# Fitting a nanobody to a SUF system Fe-S cluster assembly protein

A tyrosine on a helix near the target's N-terminus offers a binder both an aromatic ring and a hydroxyl, in a site otherwise rich in leucines and acidic residues. The target is a SUF system NifU family Fe-S cluster assembly protein from Candidatus Woesearchaeota.

Target sequence: MDELYREVLLDHYKNPHNKGIILKPNIHKEDSNPLCGDMVEIFIRLKGEKIENITFEGKGCVISQTSASILTDELKGKTLKDVQNMTREDLLDLIGLQLTPTRVKCAMLPLSAIKKGIIDYEAKK

Starting nanobody: QVQLVESGGGLVQAGGSLRLSCTASGRTIDTYAIAWFRQAPGKEREFLATVTSSGRFTYYMDSVKGRFTISRDKGKNTVYLQMDSLKPEDTAVYYCTARESSDPSTVYWGQGTQVTVSS

Predicted complex (target, then binder):
């Protein structure tokens, strides 16, 4: 029943949640996936250790853009620790599709970018 | 095989609340992501919400976000859908589904429970 979730994924792609920029973010990270050519740019505003707002920009396949849209919805209000503890399995559970290994890398790009951004932020504190 | 049984449906006035339960029988749902769907008369089935197998993350469609809360109790092999601020347009048969993280192409469906919201 992969197609049941496919309609949800296409809706997120056509109507992405939280697409945009944040001026003067606490965390700003750009990343890309050379295997599929996708790019993502992540912007996070923090209040303490909690994500007050999170947005993304980017180009890519349906999978990477939908992943970013789903993630930015769920991660609002989470702590940076919650995000670092989010696993590949957690993300794939939210997406709900069986993906080829290449498509899994596309799906993981936004989460990887967010985690790298958090690492960079923590290194500068 | 996983067998899912929904319960907690019924008749409720607009503005009211219901809590639906989805209990797995014969097998633990510890490795399953659980999702809720509904189907109103004459409409296609609609995805509502999911909770990850870990229980740490959830996703909600905009139509129910802020009103519905999905949660899991692994000790009782059960997932809940708390439905608040119910509206007549929430009237539908509600289904839970189970999808294993390692094999998401296989989806198990419950038989459904009726929710009727009167105006």
């Amino acid at each position: 029943m992969d197609e049941l979730y496919r309609e949800v994924l296409l809706d997120h792609y056509k109507n992405p949640h939280n697409k945009g920029i944040i001026l003067k973010p606490n965390i700003h990270k750009e990343d890309s996936n050379p295997l599929c050519g996708d790019m993502v740019e992540i912007f996070i505003r923090l209040k303490g250790e909690k994500i007050e707002n999170i947005t993304f920009e980017g180009k890519g396949c349906v999978i990477s853009q939908t992943s970013a849209s789903i993630l930015t919805d769920e991660l609002k209000g989470k702590t940076l620790k919650d995000v670092q503890n989010m696993t590949r399995e957690d993300l794939l559970d939210l997406i709900g599709l069986q993906l080829t290994p290449t498509r899994v890398k596309c799906a993981m790009l936004p989460l990887s970018a967010i985690k790298k951004g958090i690492i960079d932020y923590e290194a500068k504190k | 095989q996983v067998q899912l049984v929904e319960s907690g449906g019924g008749l409720v006035q607009a503005g009211g609340s219901l809590r639906l339960s989805c209990t797995a029988s014969g097998r633990t749902i510890d490795t399953y992501a659980i999702a809720w769907f509904r189907q109103a008369p004459g409409k296609e089935r609609e995805f509502l919400a999911t909770v990850t197998s870990s229980g740490r993350f959830t996703y909600y469609m905009d139509s129910v976000k802020g009103r519905f809360t999905i949660s899991r109790d692994k000790g009782k092999n059960t997932v809940y859908l708390q439905m608040d601020s119910l509206k007549p347009e929430d009237t539908a048969v509600y289904y839970c589904t189970a999808r294993e993280s390692s094999d998401p192409s296989t989806v198990y469906w419950g038989q459904g429970t009726q929710v009727t919201v009167s105006s």

All structures and outcomes here are computed predictions, untested by experiment. Numbering is sequential along each chain, without an antibody scheme. Each candidate mutates the nanobody that is the running best, and only improvements are carried forward.

## The loops facing the target's acidic patch

Ser101 in CDR3 hydrogen-bonds to target Asp93. What does changing serine 101 to glycine do to binding?

Prediction: It weakens binding. Glycine only grazes target Glu89, and losing the hydroxyl that held Asp93 is the likely cost.

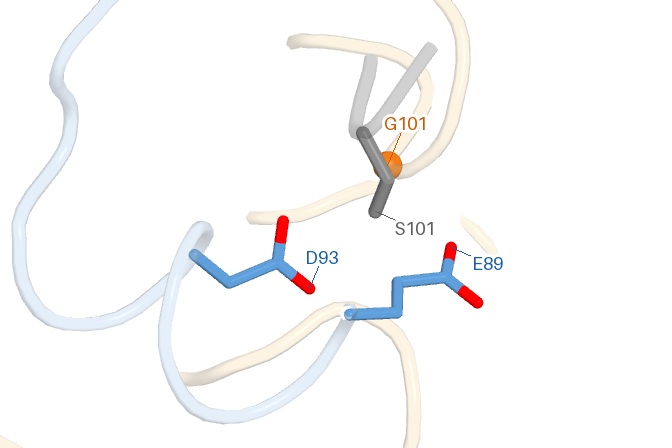
Serine 101 to glycine, with the old side chain gray, the new residue orange, and target Glu89 and Asp93 blue. The close-ups each come from a single predicted structure, whose polar contacts are dashed; some don't hold up in repeat predictions, and the text doesn't count them.

In CDR2, Thr50 brushes target Leu94, while Phe57 lies against target Glu74, Lys78, Met86, Asp90 and Leu94. Are threonine 50 to isoleucine and phenylalanine 57 to methionine tolerated together without loss of affinity?

Prediction: Yes, with affinity about unchanged, so neither is kept. Methionine retains Met86, Asp90 and Leu94. Binder Thr58 loses a hydrogen bond to Glu74 while binder Thr52 gains one to Asp90, perhaps an even trade.

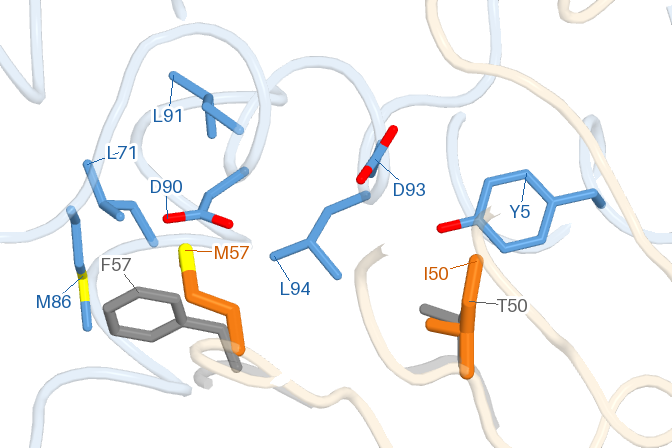
Threonine 50 to isoleucine and phenylalanine 57 to methionine, with target Tyr5, Met86, Asp90 and Leu94.

Ser54 in CDR2 hydrogen-bonds to target Asp90. Would serine 54 to lysine be a gain or a loss for binding?

Prediction: A loss. Lysine only skims target Glu89 and Asp90. A complementary charge on a long, flexible chain apparently cannot replace a well-placed hydrogen bond.

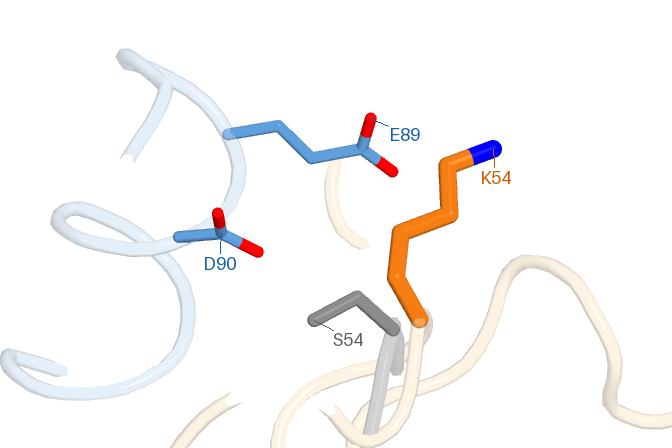
Serine 54 to lysine, with target Glu89 and Asp90.

In CDR3, Arg99 rests on target Tyr5 and Gly96, and Ser101 bonds to target Asp93. How does binding respond to arginine 99 to serine plus serine 101 to glycine?

Prediction: It weakens greatly. Ser99 makes no lasting contact, and Gly101 again lacks the hydrogen bond. Since the glycine alone costs less, shortening residue 99 probably adds to the damage.

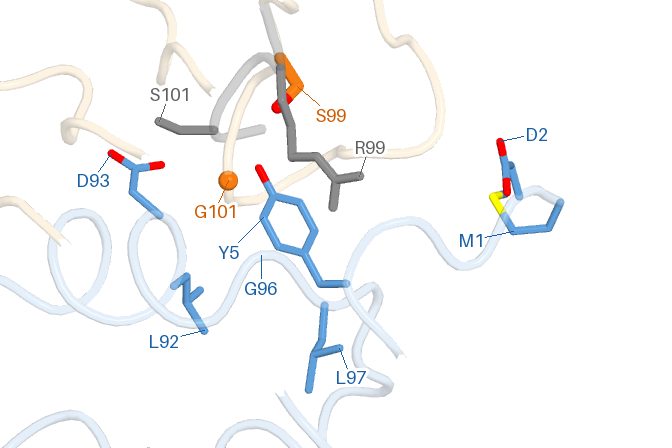
Arginine 99 to serine and serine 101 to glycine, with target Tyr5, Asp93 and Gly96.

## CDR1 and its neighbouring loops

Ala33 in CDR1 sits against target Asp93. Is alanine 33 to histidine tolerated without loss of affinity?

Prediction: No, much affinity is lost. Histidine hydrogen-bonds to target Tyr5 and the Asp93 backbone, but binder Arg99 leaves Tyr5, and binder Asp62 nears the like-charged target Asp11. The ring may crowd a space that suits a methyl group.

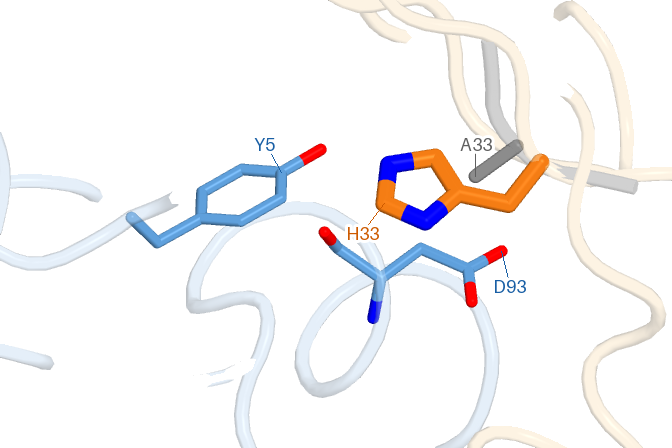
Alanine 33 to histidine, with target Tyr5 and Asp93.

At that same contact with target Asp93, would alanine 33 to aspartate help or hurt binding?

Prediction: It hurts badly. The nanobody cannot be placed reliably on the target, so there are no contacts to interpret, though repulsion between the aspartates is plausible.

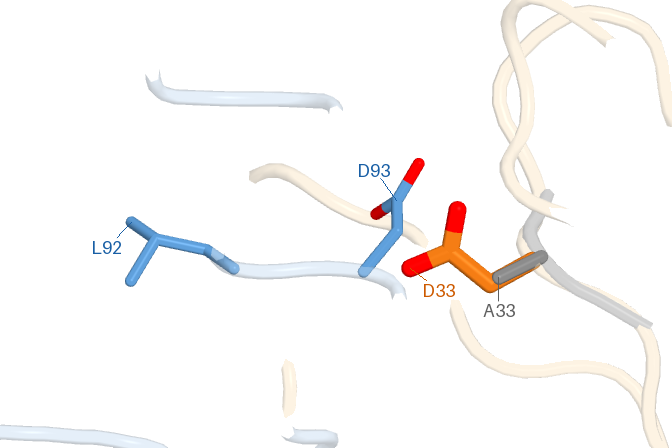
Alanine 33 to aspartate, laid onto the earlier design's pose, with target Leu92 and Asp93.

In CDR2, Ser54 bonds to target Asp90, and Phe57 covers the patch around target Met86. What do serine 54 to aspartate and phenylalanine 57 to tyrosine do to binding?

Prediction: They weaken it sharply. Tyrosine keeps the ring's contacts and adds a hydrogen bond to the backbone of target Asp82, but Asp54 puts negative charge beside Asp90. Repulsion is the likelier cause, although neither mutation is tested alone.

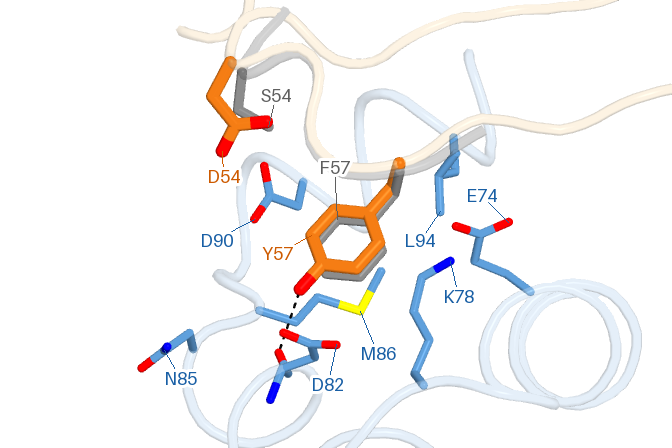
Serine 54 to aspartate and phenylalanine 57 to tyrosine, with target Asp82, Met86 and Asp90.

Binder Arg99 leans on target Tyr5 and Gly96. Can the nanobody take arginine 99 to lysine without losing affinity?

Prediction: No, affinity falls. Lysine hydrogen-bonds to the Gly96 backbone but gives up the packing against Tyr5, which arginine's broad, flat tip may supply better in these surroundings.

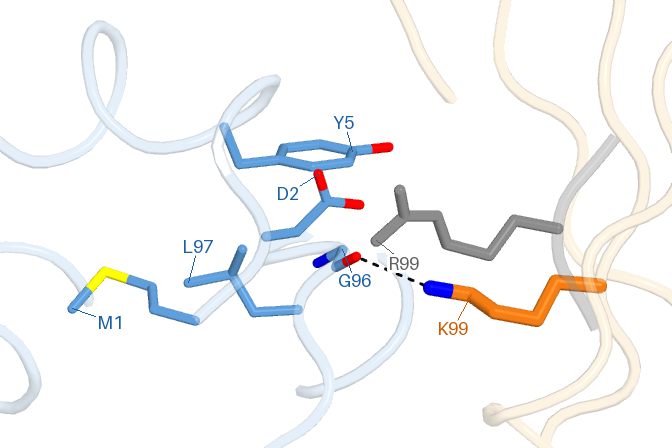
Arginine 99 to lysine, with target Met1, Asp2, Tyr5 and Gly96.

Binder Ala33 and Ser54 meet target Asp93 and Asp90, respectively. Would alanine 33 to phenylalanine with serine 54 to aspartate be a gain or a loss?

Prediction: A large loss. No dependable binding arrangement emerges. Crowding at 33 and repulsion at 54 would both fit earlier candidates, but their shares cannot be separated.

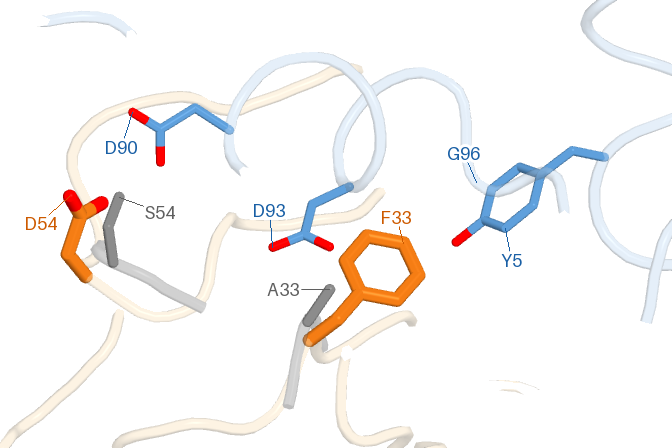
Alanine 33 to phenylalanine and serine 54 to aspartate, with target Tyr5, Asp90 and Asp93.

Ala35 in CDR1 just reaches target Tyr5, while Val107 in CDR3 has no consistent target contact. What do alanine 35 to threonine and valine 107 to glycine do to binding?

Prediction: They strengthen it, and this candidate becomes the running best. Thr35 presses against Tyr5 and hydrogen-bonds to it, while Gly107 stays clear of the target. Binder Arg45 now meets target Leu4, and binder Arg99 gains contact with target Met1 and a salt bridge to target Asp2. Threonine's methyl and hydroxyl seem well matched to a tyrosine, but glycine may also help by letting CDR3 resettle.

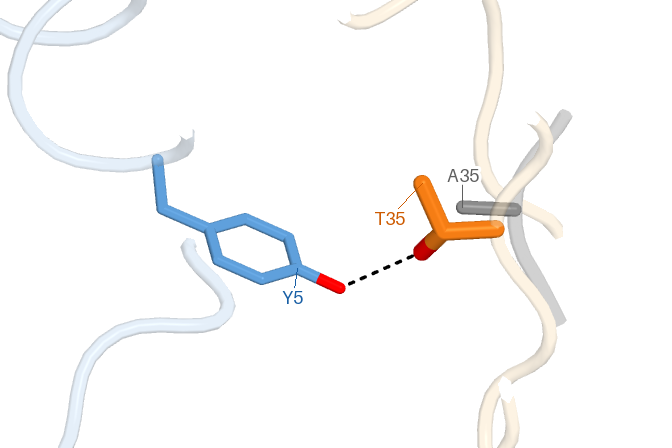
Alanine 35 to threonine, with target Tyr5.

## The CDR2 flank

Binder Tyr59 lies against target Val8, His12 and Ile70 and hydrogen-bonds to the histidine. Is tyrosine 59 to serine tolerated without loss of affinity?

Prediction: Yes, and affinity even improves, so Ser59 joins the running best. Serine merely brushes target Leu94, and binder Phe47 and Met61 lose contact with target Tyr5 and Val8, respectively. The contacts do not explain this gain.

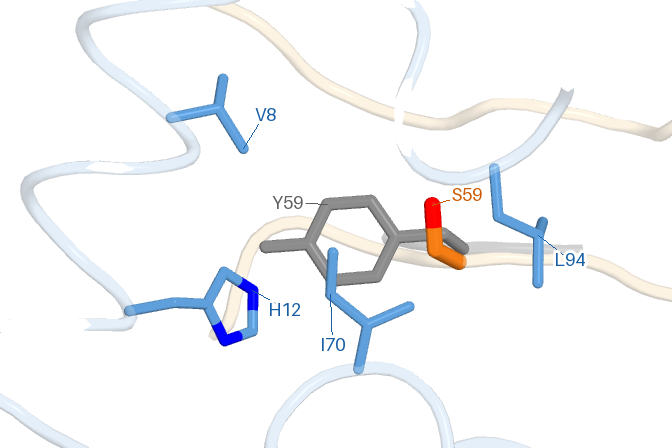
Tyrosine 59 to serine, with target Val8, His12, Ile70 and Leu94.

## CDR3 and the target's N-terminus

Binder Thr97 touches target Met1. Would threonine 97 to tryptophan be a gain or a loss for binding?

Prediction: Neither one, so threonine stays. Tryptophan also rests on Met1. New contacts form around target Met1 and Tyr5, but losses elsewhere, including binder Arg99's salt bridge to target Asp2, may cancel them.

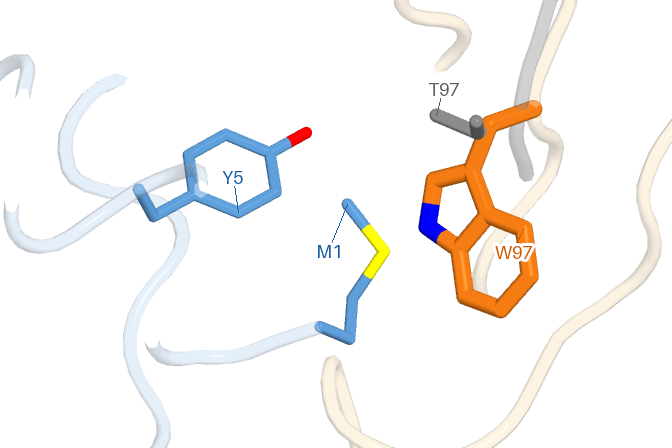
Threonine 97 to tryptophan, with target Met1 and Tyr5.

Binder Arg99 now lies against target Met1 and Tyr5, pairs with Asp2 and hydrogen-bonds to the Gly96 backbone. What does arginine 99 to lysine do to binding in this setting?

Prediction: It strengthens binding, and Lys99 enters the running best. Lysine keeps all those contacts, and binder Pro104 gains one with target Leu97, though binder Phe57 leaves target Leu94 and binder Lys65 loses its salt bridge to target Asp73. The advantage is not obvious from the contacts. Because this mutation loses in the starting design, the intervening changes probably let lysine reach partners it missed before.

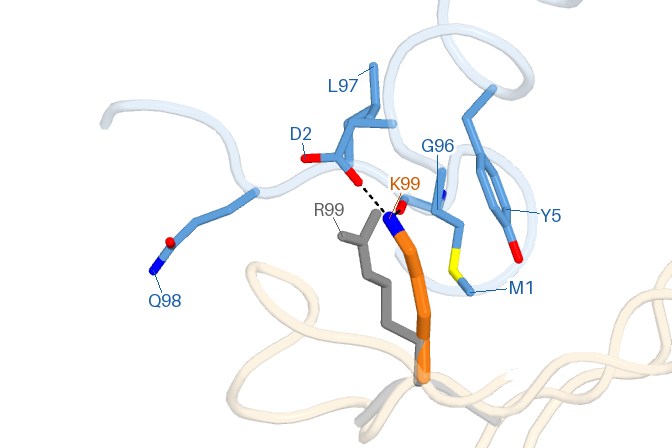
Arginine 99 to lysine, with target Met1, Asp2, Tyr5, Gly96 and Leu97.

Binder Lys99 engages target Met1, Asp2, Tyr5 and Gly96, while binder Gly107 grazes Met1. Does affinity survive lysine 99 to leucine together with glycine 107 to serine?

Prediction: No, it drops steeply. Leucine touches Met1 and Gly96 but forms neither the salt bridge nor the hydrogen bond, and Ser107 still only grazes Met1. The missing charge is a likely cause, though serine could also restrict the loop.

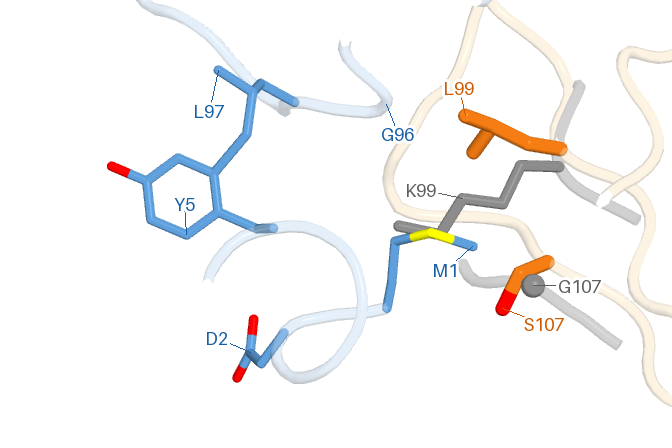
Lysine 99 to leucine and glycine 107 to serine, with target Met1, Asp2, Tyr5 and Gly96.

Binder Tyr108 makes only glancing contact with target Met1. Would tyrosine 108 to serine be a gain or a loss?

Prediction: A loss. Serine's own contact is similar, but binder Thr97 loses a hydrogen bond to target Tyr5, and binder Lys99 and Pro104 part from target Met1 and Leu97, respectively. The ring may brace CDR3 for its neighbours.

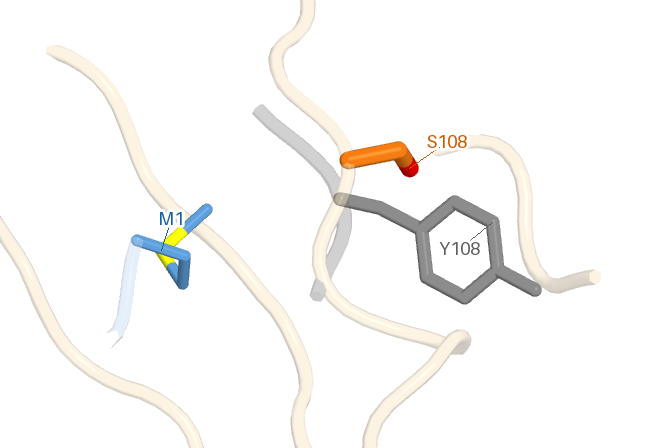
Tyrosine 108 to serine, with target Met1.

Binder Ser105 rests against target Gln98. What does serine 105 to leucine do to binding?

Prediction: It weakens binding. Leucine finds no stable partner, and binder Thr97, Lys99 and Ser101 also lose contacts. A bulky, oily side chain may suit this polar spot poorly and shift the loop.

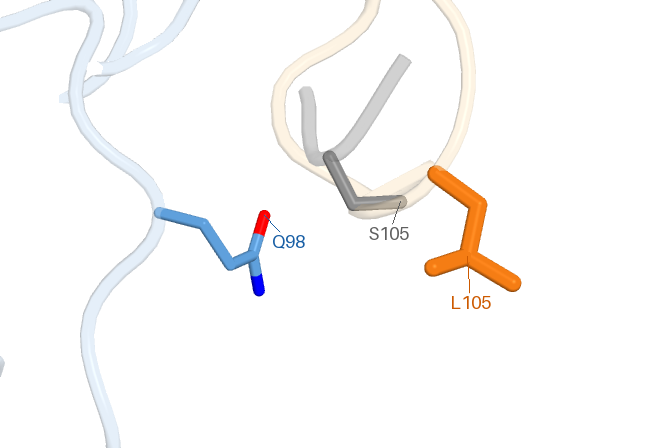
Serine 105 to leucine, with target Gln98.

## The whole interface

The overall best carries alanine 35 to threonine, tyrosine 59 to serine, arginine 99 to lysine and valine 107 to glycine. It is predicted to bind far better than the start, with a confidently modelled interface.

Final nanobody: QVQLVESGGGLVQAGGSLRLSCTASGRTIDTYAITWFRQAPGKEREFLATVTSSGRFTSYMDSVKGRFTISRDKGKNTVYLQMDSLKPEDTAVYYCTAKESSDPSTGYWGQGTQVTVSS

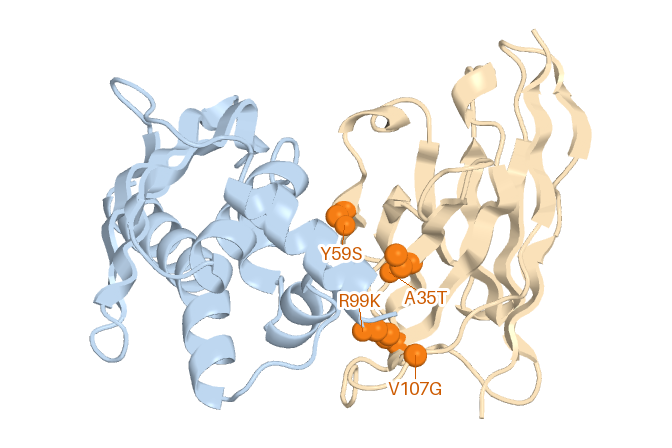
The final complex, with the target pale blue, the binder pale orange and the side chains that differ from the start as orange spheres.

Against target Asp90 and Asp93, the predictions favor short hydrogen-bonding side chains: binder Ser53, Ser54 and Ser101, with Arg56 supplying a salt bridge and a small alanine at 33. The patch around target Met86 takes a hydrophobic residue such as binder Phe57, while serine is preferred to tyrosine at binder position 59.

At the target's N-terminus, they favor binder Thr35 against target Tyr5, introduced together with Gly107, and a positive residue at 99 to pair with target Asp2, preferably lysine once the other mutations are present. The binder's Phe37, Phe47 and Trp109 cover the hydrophobic surface around target Leu4 and Val8, while its Ser105 and Tyr108 appear to keep CDR3 seated.

The predictions argue against bulk or negative charge at 33, either charge at 54, a neutral side chain at 99, glycine at 101, leucine at 105 and removing the ring at 108.